The target is an Actinomycetes protein of peptidase inhibitor family I36.

Target sequence: MTSRLRSALLAVGMSVTAALTPAGVAHADRASTAGAIGSCPSGYLCLYTGTDFAGDQFTVTSLVPNGTCVSLVDHGWGDRAHSAVNTHNSGAAMFMNDGCLGGPYQVPANSSLASFGGFTPRSVWVPRAW

Starting binder sequence: MLIKKFEGEKKNEKIVVEVYKFKKGNQIEFDARAIKYDKEGKEIKPPGENIVGVATASDEEEAYKLIVEEAKKKIKELSQ

This is the structural model for those sequences.
């Protein structure tokens, strides 16, 4: 009984979009949905207020080679994020306190975290956008 | 301080991407913020749709060019 995955299955042949690829969103994915995680631009850390990449999105990248610590509190995003996508080719990190203190809770290169457990960040370190 | 603004539309929404420059100690931070307005001119929530591109002062010209290009991409994306 693989019921569940009906949804997902989407099977994959029938997934929305109906595309026919194992990587998920096919016809749109390969061209129009831009990357596996969809709405996160390449070279960014994207944070979402909900789990599973739902809700509001905050996007951030560094413009300098050594990367940047960014205060989520200064941007009104302290303790709001519950999932993340990292489209950098290097790891990013989330921190419990402002000023990149109290961590790291890492978000590896080219990866996503659908849930942080009970962790919510108040600052992040991000590498330079490619 | 607001240093650049890009405007676009999508159906009943007006979209603005604003680029700000702040001095933070010995650093310069450039932020790009996306704001949407309904057809009555009221800001559509949520306010957390900020794009943040942060730079240090040692490379201010390059950082400015990068945040402006990112803001242009964002206005185009949001207006489609």
């Amino acid at each position: 009984m693989t019921s569940r995955l009906r949804s997902a299955l989407l099977a994959v042949g029938m997934s929305v979009t109906a595309a026919l690829t194992p990587a998920g969103v096919a016809h749109a994915d390969r061209a129009s949905t831009a990357g596996a995680i969809g709405s996160c631009p390449s070279g960014y850390l994207c944070l979402y207020t909900g789990t599973d990449f739902a809700g509001d999105q905050f996007t951030v990248t560094s413009l300098v080679p050594n990367g940047t610590c960014v205060s989520l509190v200064d941007h009104g995003w302290g303790d709001r994020a519950h999932s993340a996508v990292n489209t950098h080719n290097s790891g990013a990190a989330m921190f419990m306190n402002d000023g990149c203190l109290g961590g790291p809770y890492q978000v590896p290169a080219n990866s996503s975290l659908a849930s942080f457990g009970g962790f919510t960040p108040r600052s992040v370190w991000v590498p330079r956008a490619w | 301080m607001l240093i650049k603004k890009f405007e676009g539309e999508k159906k009943n929404e007006k979209i603005v991407v604003e680029v700000y420059k702040f001095k933070k100690g010995n650093q310069i931070e450039f932020d790009a913020r996306a704001i949407k307005y309904d057809k009555e001119g009221k800001e559509i929530k949520p306010p957390g749709e900020n794009i943040v591109g942060v730079a240090t002062a040692s490379d201010e010209e390059e950082a400015y060019k990068l945040i402006v290009e990112e803001a242009k991409k964002k206005i185009k994306e949001l207006s489609q």

All structures and outcomes here are computed predictions, not measurements, and real binding may differ.

The first trial makes Gly48Ser and Ile51Glu in the binder. Gly48, in a loop, grazes the target's Gln57, while Ile51, on strand 4, brushes its Tyr44 and Thr59. Relative to the parent sequence (the best design so far), the pair is predicted to disfavor complex formation. No reliable binding pose emerges, perhaps because a charge at position 51 is costly to bury.

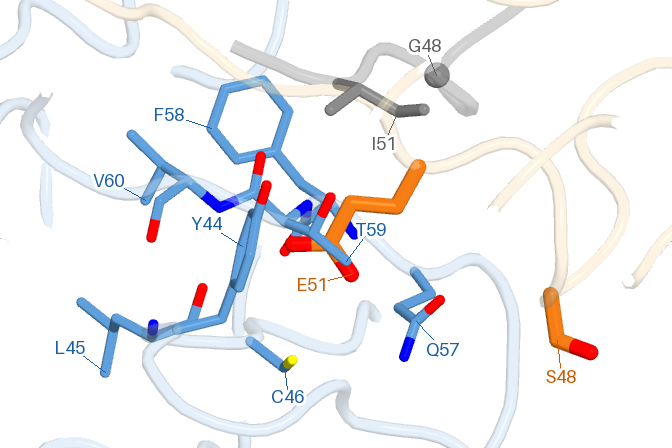
Ile51Glu and Gly48Ser laid onto the earlier pose, with old side chains gray, new ones orange, and target residues, including Tyr44, Gln57 and Thr59, blue. Here and below, any dashes link polar atoms that lie close in one sampled model; some don't hold up in repeat predictions, and the text doesn't count them.

Ala63Leu and Lys74Gly alter two helix residues with no lasting target contact. The binder carrying them underperforms the parent sequence in predicted binding and cannot be placed with confidence. Contacts don't explain this, though glycine can destabilize a helix.

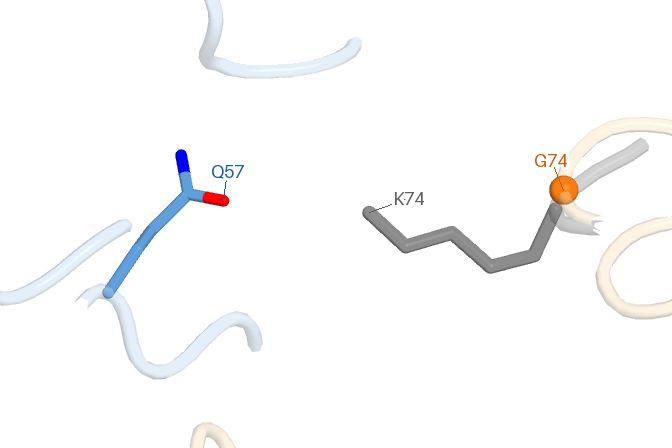
Lys74Gly laid onto the earlier pose, with target Gln57.

Next come Ala55Asp and Lys74Ser. Of the old residues, only Ala55, on strand 4, rests against the target, at its Leu63. The substitutions leave the modelled hold looser than that of the parent sequence, with no settled pose. A carboxylate is probably a poor neighbor for that greasy leucine.

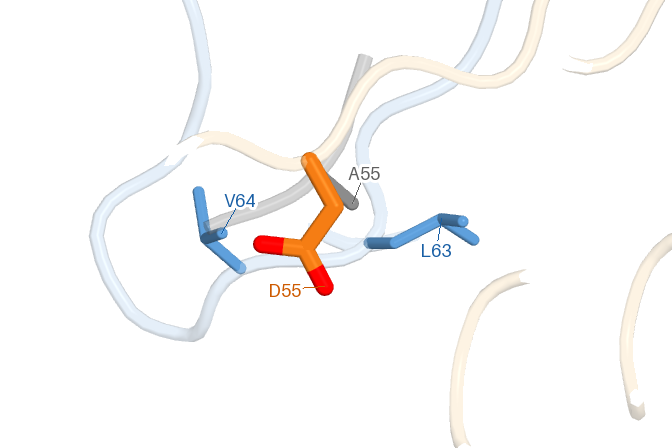
Ala55Asp with target Leu63 and Val64.

Gly48Phe and Asn50Tyr put rings where the binder only skims the target's Gln57 and Thr59. One would expect this variant to bind about as tightly as the parent sequence, which is retained. The pose shifts, but Phe48 finds no steady partner and Tyr50 merely brushes target Tyr44 and Thr59, so the added bulk seems to go unused.

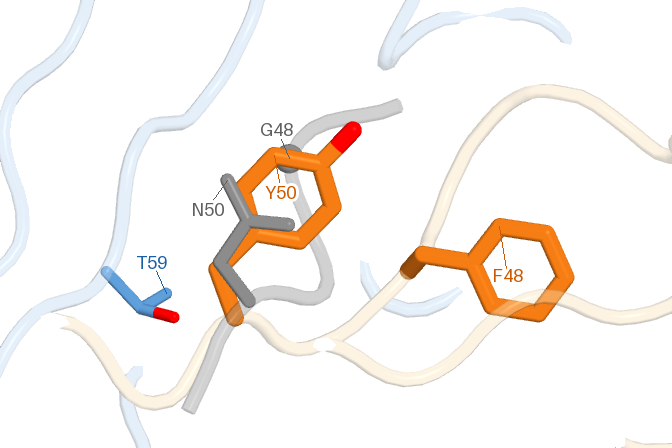
Asn50Tyr and Gly48Phe with target Thr59, the old binder laid onto the new pose.

Glu29Ser changes a strand 3 residue that grazes target His75. It comes with Val54Thr on strand 4, where valine lies against target Thr68 and shares a backbone hydrogen bond with target Leu63. For this pair, the model expects binding to fall, and the pose becomes uncertain. Threonine is shaped like valine, so any harm at position 54 may come from its polarity.

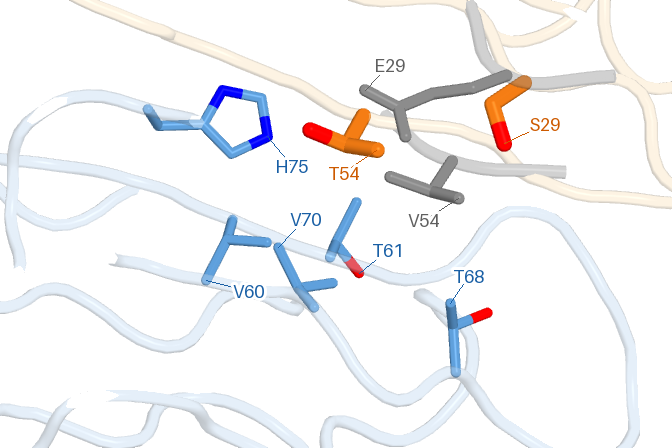
Val54Thr and Glu29Ser laid onto the earlier pose, with target Val60, Thr68, Val70 and His75.

Asp31Asn, Ala55Lys, Glu62Asp and Glu70Lys arrive together. Asp31 brushes target His75, Ala55 leans on target Leu63, Glu70 hydrogen bonds to target Tyr44, and Glu62 has no steady partner. Relative to the parent sequence, the set seems to disfavor the modelled complex. No dependable pose is found. Either a charge beside target Leu63 or disruption of the tyrosine hydrogen bond could be responsible.

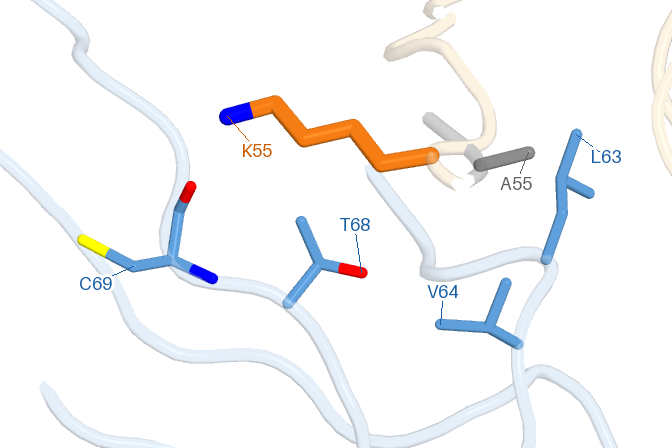
Ala55Lys laid onto the earlier pose, with target Leu63, Val64 and Thr68.

On the helix, Leu66Ser and Glu70Tyr replace the residues that respectively pack against target Leu63 and hydrogen bond to target Tyr44. This binder roughly matches the parent sequence in predicted binding and is not adopted. Ser66 just reaches target Trp130, and Tyr70 target Pro41. The original contacts appear dispensable in this design, unless the two changes offset each other.

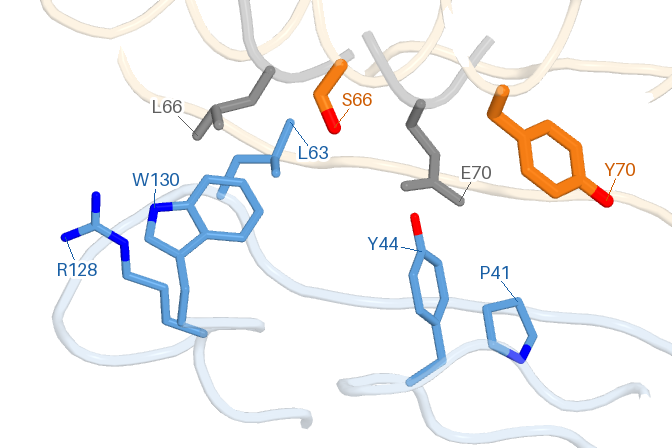
Glu70Tyr and Leu66Ser with target Pro41, Tyr44, Leu63 and Trp130.

Glu62Ser and Leu66Glu move a negative charge from a helix position without steady contacts to one touching target Leu63. This leaves the computed hold looser than that of the parent sequence, and the binder has no clear placement. Since serine was tolerated at position 66, the trouble may be charge near a hydrophobic surface more than the missing leucine.

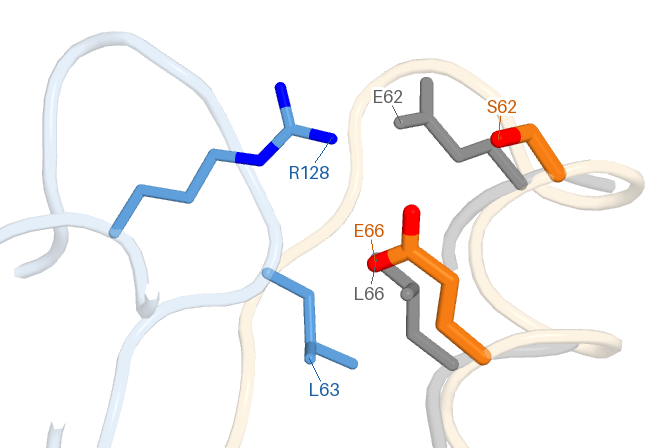
Leu66Glu and Glu62Ser laid onto the earlier pose, with target Leu63 and Arg128.

Asp31Tyr and Val54Ile enlarge two strand residues, the first grazing target His75 and the second meeting target Leu63 and Thr68. One would expect this variant to bind more tightly, and it becomes the parent sequence. In a shifted pose, Tyr31 packs against target His75. Ile54 settles on the target's Val60 and Val70 and pairs with its backbone at Thr61 and Leu63. Better nonpolar packing and strand pairing probably help, though neither substitution is tested alone.

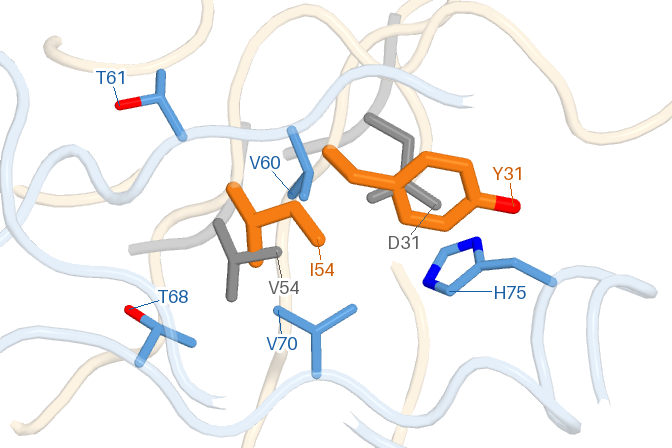
Val54Ile and Asp31Tyr with target Val60, Thr61, Val70 and His75.

Val52Phe and Lys74Phe follow. The backbone of Val52, on strand 4, hydrogen bonds to target Tyr44, while Lys74 now skims target Pro41 and Tyr44. For these substitutions, the model expects binding to fall. The pose moves, and Phe52 pairs with the target backbone at Thr59 and Thr61 while touching its Val60, Val70 and His75. Phe74 has no lasting contact. The richer contacts at position 52 don't account for the decline.

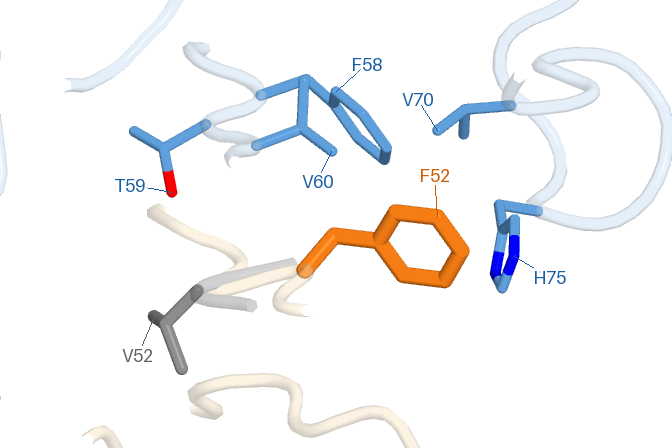
Val52Phe with target Phe58, Val60, Val70 and His75, the old binder laid onto the new pose.

The next trial combines Gly48His, Ile51Val, Gly53Ile and Glu62Lys. Gly48 grazes target Trp77, and Ile51 covers target Phe58 and Val60 while its backbone bonds to target Thr59. Gly53 skims target Tyr44, Thr61 and Leu63, and Glu62 remains unengaged. Relative to the parent sequence, the set is predicted to strongly favor complex formation, and all four are carried forward.

The pose shifts. Binder Asn50 and Val52 now pair with the backbone of target Thr59, Val51 rests on that threonine, and Val52 takes over the packing against target Phe58. Ile53 meets target Tyr44 and Thr61, the His48 backbone bonds to target Trp77, and Lys62 lies against target Leu63 and Trp130. Some contacts go, including that of binder Ile54 with target Val60. Strand 4 seems to have found a better alignment, for which no single substitution can take credit.

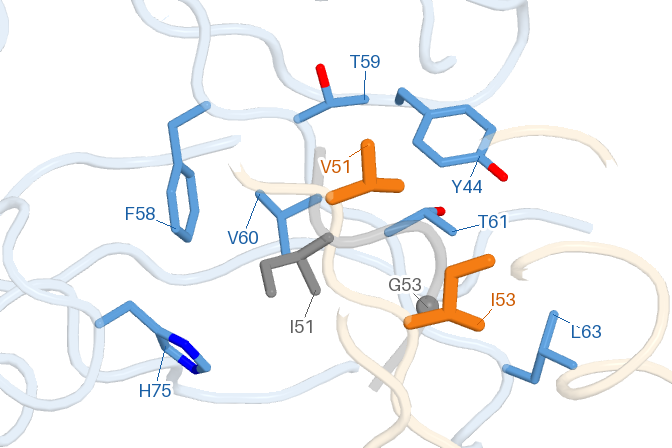
Ile51Val and Gly53Ile with target Tyr44, Phe58, Thr59 and Thr61.

His48Phe and Ile53His revisit the loop residue bonded to target Trp77 and the strand residue lying on target Tyr44 and Thr61. The resulting binder underperforms the parent sequence in modelled binding. Phe48 only brushes target Asp56, His53 keeps just the tyrosine contact, and binder Glu70 loses its packing on that same ring. Weaker anchoring at either site could be the cause.

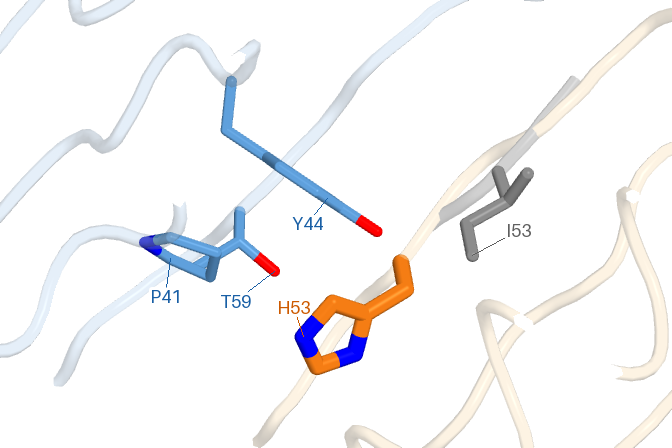
Ile53His with target Pro41, Tyr44 and Thr59, the old binder laid onto the new pose.

Glu29Leu replaces a residue now hydrogen bonded to target His75, and Leu66Val shortens one spanning target Leu63 and Trp130. Together they leave the predicted hold far looser than that of the parent sequence. Leu29 touches the histidine without bonding to it, and Val66 reaches only the tryptophan. The lost hydrogen bond is a plausible culprit, though leucine at 66 may also matter more in this pose than it did at the start.

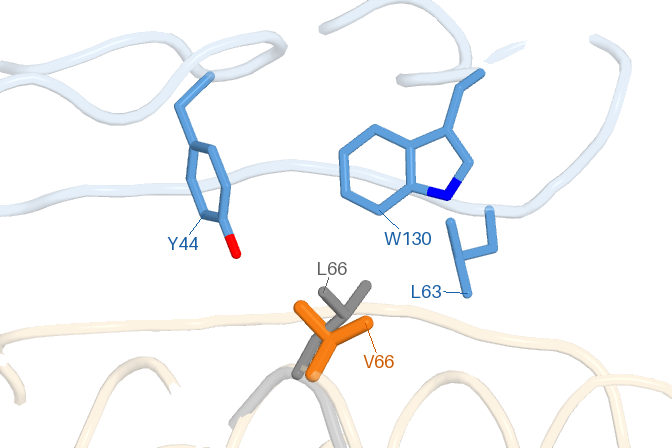
Leu66Val with target Tyr44, Leu63 and Trp130.

Asn50Glu and Thr56Pro sit toward opposite ends of strand 4. Asn50 pairs with the target backbone at Gln57 and Thr59, touches its Phe58 and bonds to the backbone of its His75, while Thr56 grazes target Val64. One would expect this variant to bind far more tightly, and it becomes the parent sequence.

Glu50 keeps the strand pairing and the phenylalanine contact, and both packs against and hydrogen bonds to target His75. Pro56 nestles against target Leu63 and Val64. Binder Pro47 gains contact with target Trp77 and binder Glu49 bonds to the backbone of target Gln57, although the salt bridge from binder Lys24 to target Asp74 is among the losses. A longer polar side chain and a rigid nonpolar ring may together secure both ends of the strand.

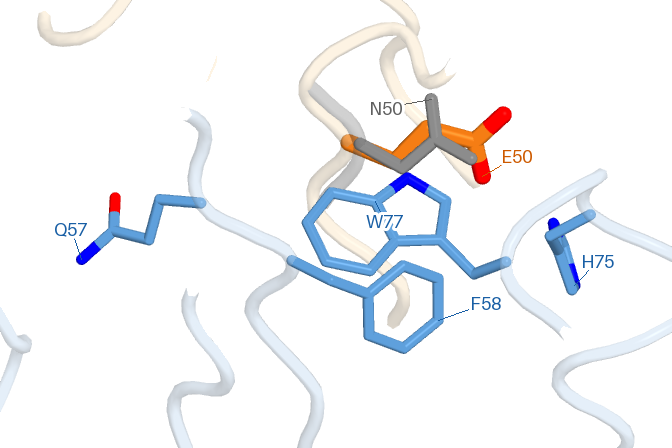
Asn50Glu with target Gln57, Phe58, His75 and Trp77.

In the loop, His48Gly changes the residue bonded to target Trp77. Alongside it, Glu49Ile removes an acid that bonds to target Gln57 but sits against the like-charged target Asp56. For this pair, the model expects binding to fall. Gly48 pairs with the backbone of target Gln57, which Ile49 hardly reaches, and binder Pro47 leaves target Trp77 and Arg80. Despite new hydrogen bonds elsewhere, the loop's lost packing seems to outweigh any relief of repulsion.

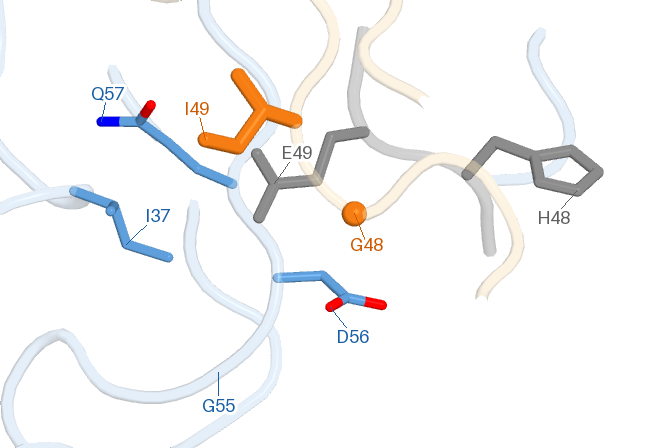
Glu49Ile and His48Gly with target Asp56 and Gln57.

Another trial pairs His48Gly with Tyr31Glu, altering residues that meet target Trp77 and His75, respectively. This binder falls far short of the parent sequence in predicted binding. Glu31 hydrogen bonds to target His75, but Gly48 only skims target Gln57 and Trp77, and binder Pro47 again loses its packing. Glycine may slacken the loop, and a hydrogen bond may be a poor trade for the tyrosine ring.

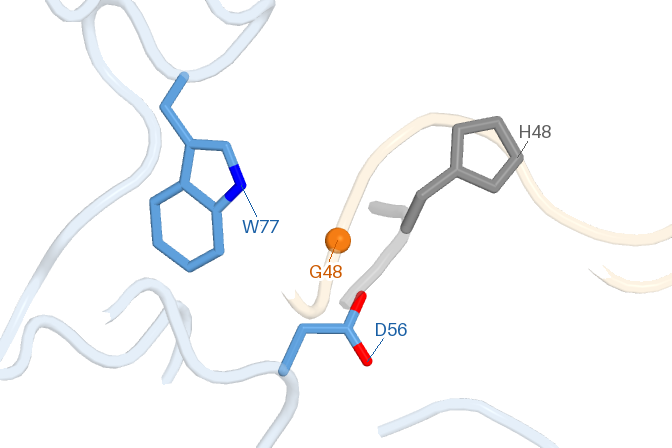
His48Gly with target Asp56 and Trp77, the old binder laid onto the new pose.

Glu49Ile, Glu50Asp, Val51Thr and Leu66Met are tried together. Glu49 contacts target Asp56 and Gln57, Glu50 reaches target His75 from the paired strand, Val51 rests on target Thr59, and Leu66 spans target Leu63 and Trp130. The set leaves the computed hold far looser than that of the parent sequence.

Asp50 stays paired but trades the histidine for a hydrogen bond to target Trp77, which binder Pro47 and His48 both release. Ile49 makes only glancing contacts, Thr51 bonds to target Thr59, and Met66 retains just target Leu63. The shorter acid may unsettle the loop, but its effect cannot be separated from the rest.

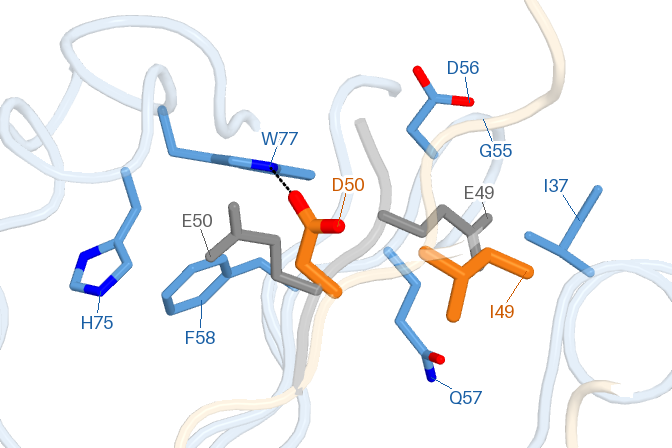
Glu50Asp and Glu49Ile with target Asp56, Gln57, Phe58, His75 and Trp77.

The best design overall comes from the Asn50Glu and Thr56Pro trial, and it also carries Asp31Tyr, Gly48His, Ile51Val, Gly53Ile, Val54Ile and Glu62Lys. It has a confidently modelled interface and is predicted to bind far better than the starting binder.

Final binder sequence: MLIKKFEGEKKNEKIVVEVYKFKKGNQIEFYARAIKYDKEGKEIKPPHEEVVIIAPASDEEKAYKLIVEEAKKKIKELSQ

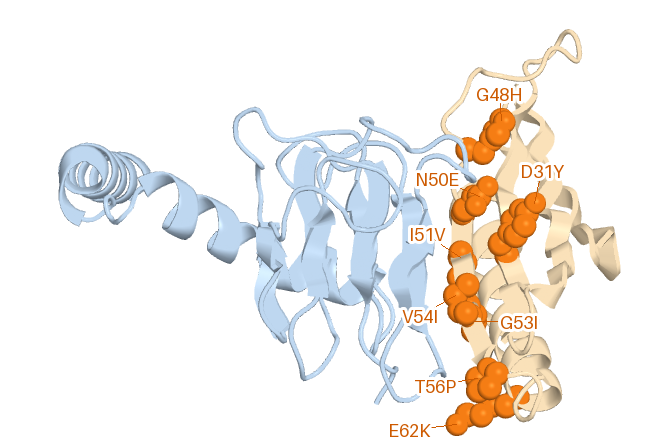
The whole final complex, with the target pale blue, the binder pale orange, and side chains that differ from the start as orange spheres.

Against this target, the predictions favor a binder strand that pairs, backbone to backbone, with the target's Gln57, Thr59, Thr61 and Leu63. Binder positions 50, 52 and 54 carry that pairing. The preferred strand has a glutamate at 50, long enough to engage target His75, followed by nonpolar residues: valines at 51 and 52, isoleucines at 53 and 54, and alanine and proline at 55 and 56 against target Leu63. Around it, the predictions favor a hydrogen bonding side chain at 29 and an aromatic ring at 31 for target His75, a loop with Pro47 and His48 for target Trp77, and leucine at 66 for target Leu63 and Trp130.

They disfavor variants with a charge at binder position 51, 55 or 66, threonine at 54, phenylalanine at 52, a shorter acid at 50, isoleucine at 49, or a return to glycine at 48. Because every substitution is tried in company, these preferences are firmer for the combinations than for any one residue.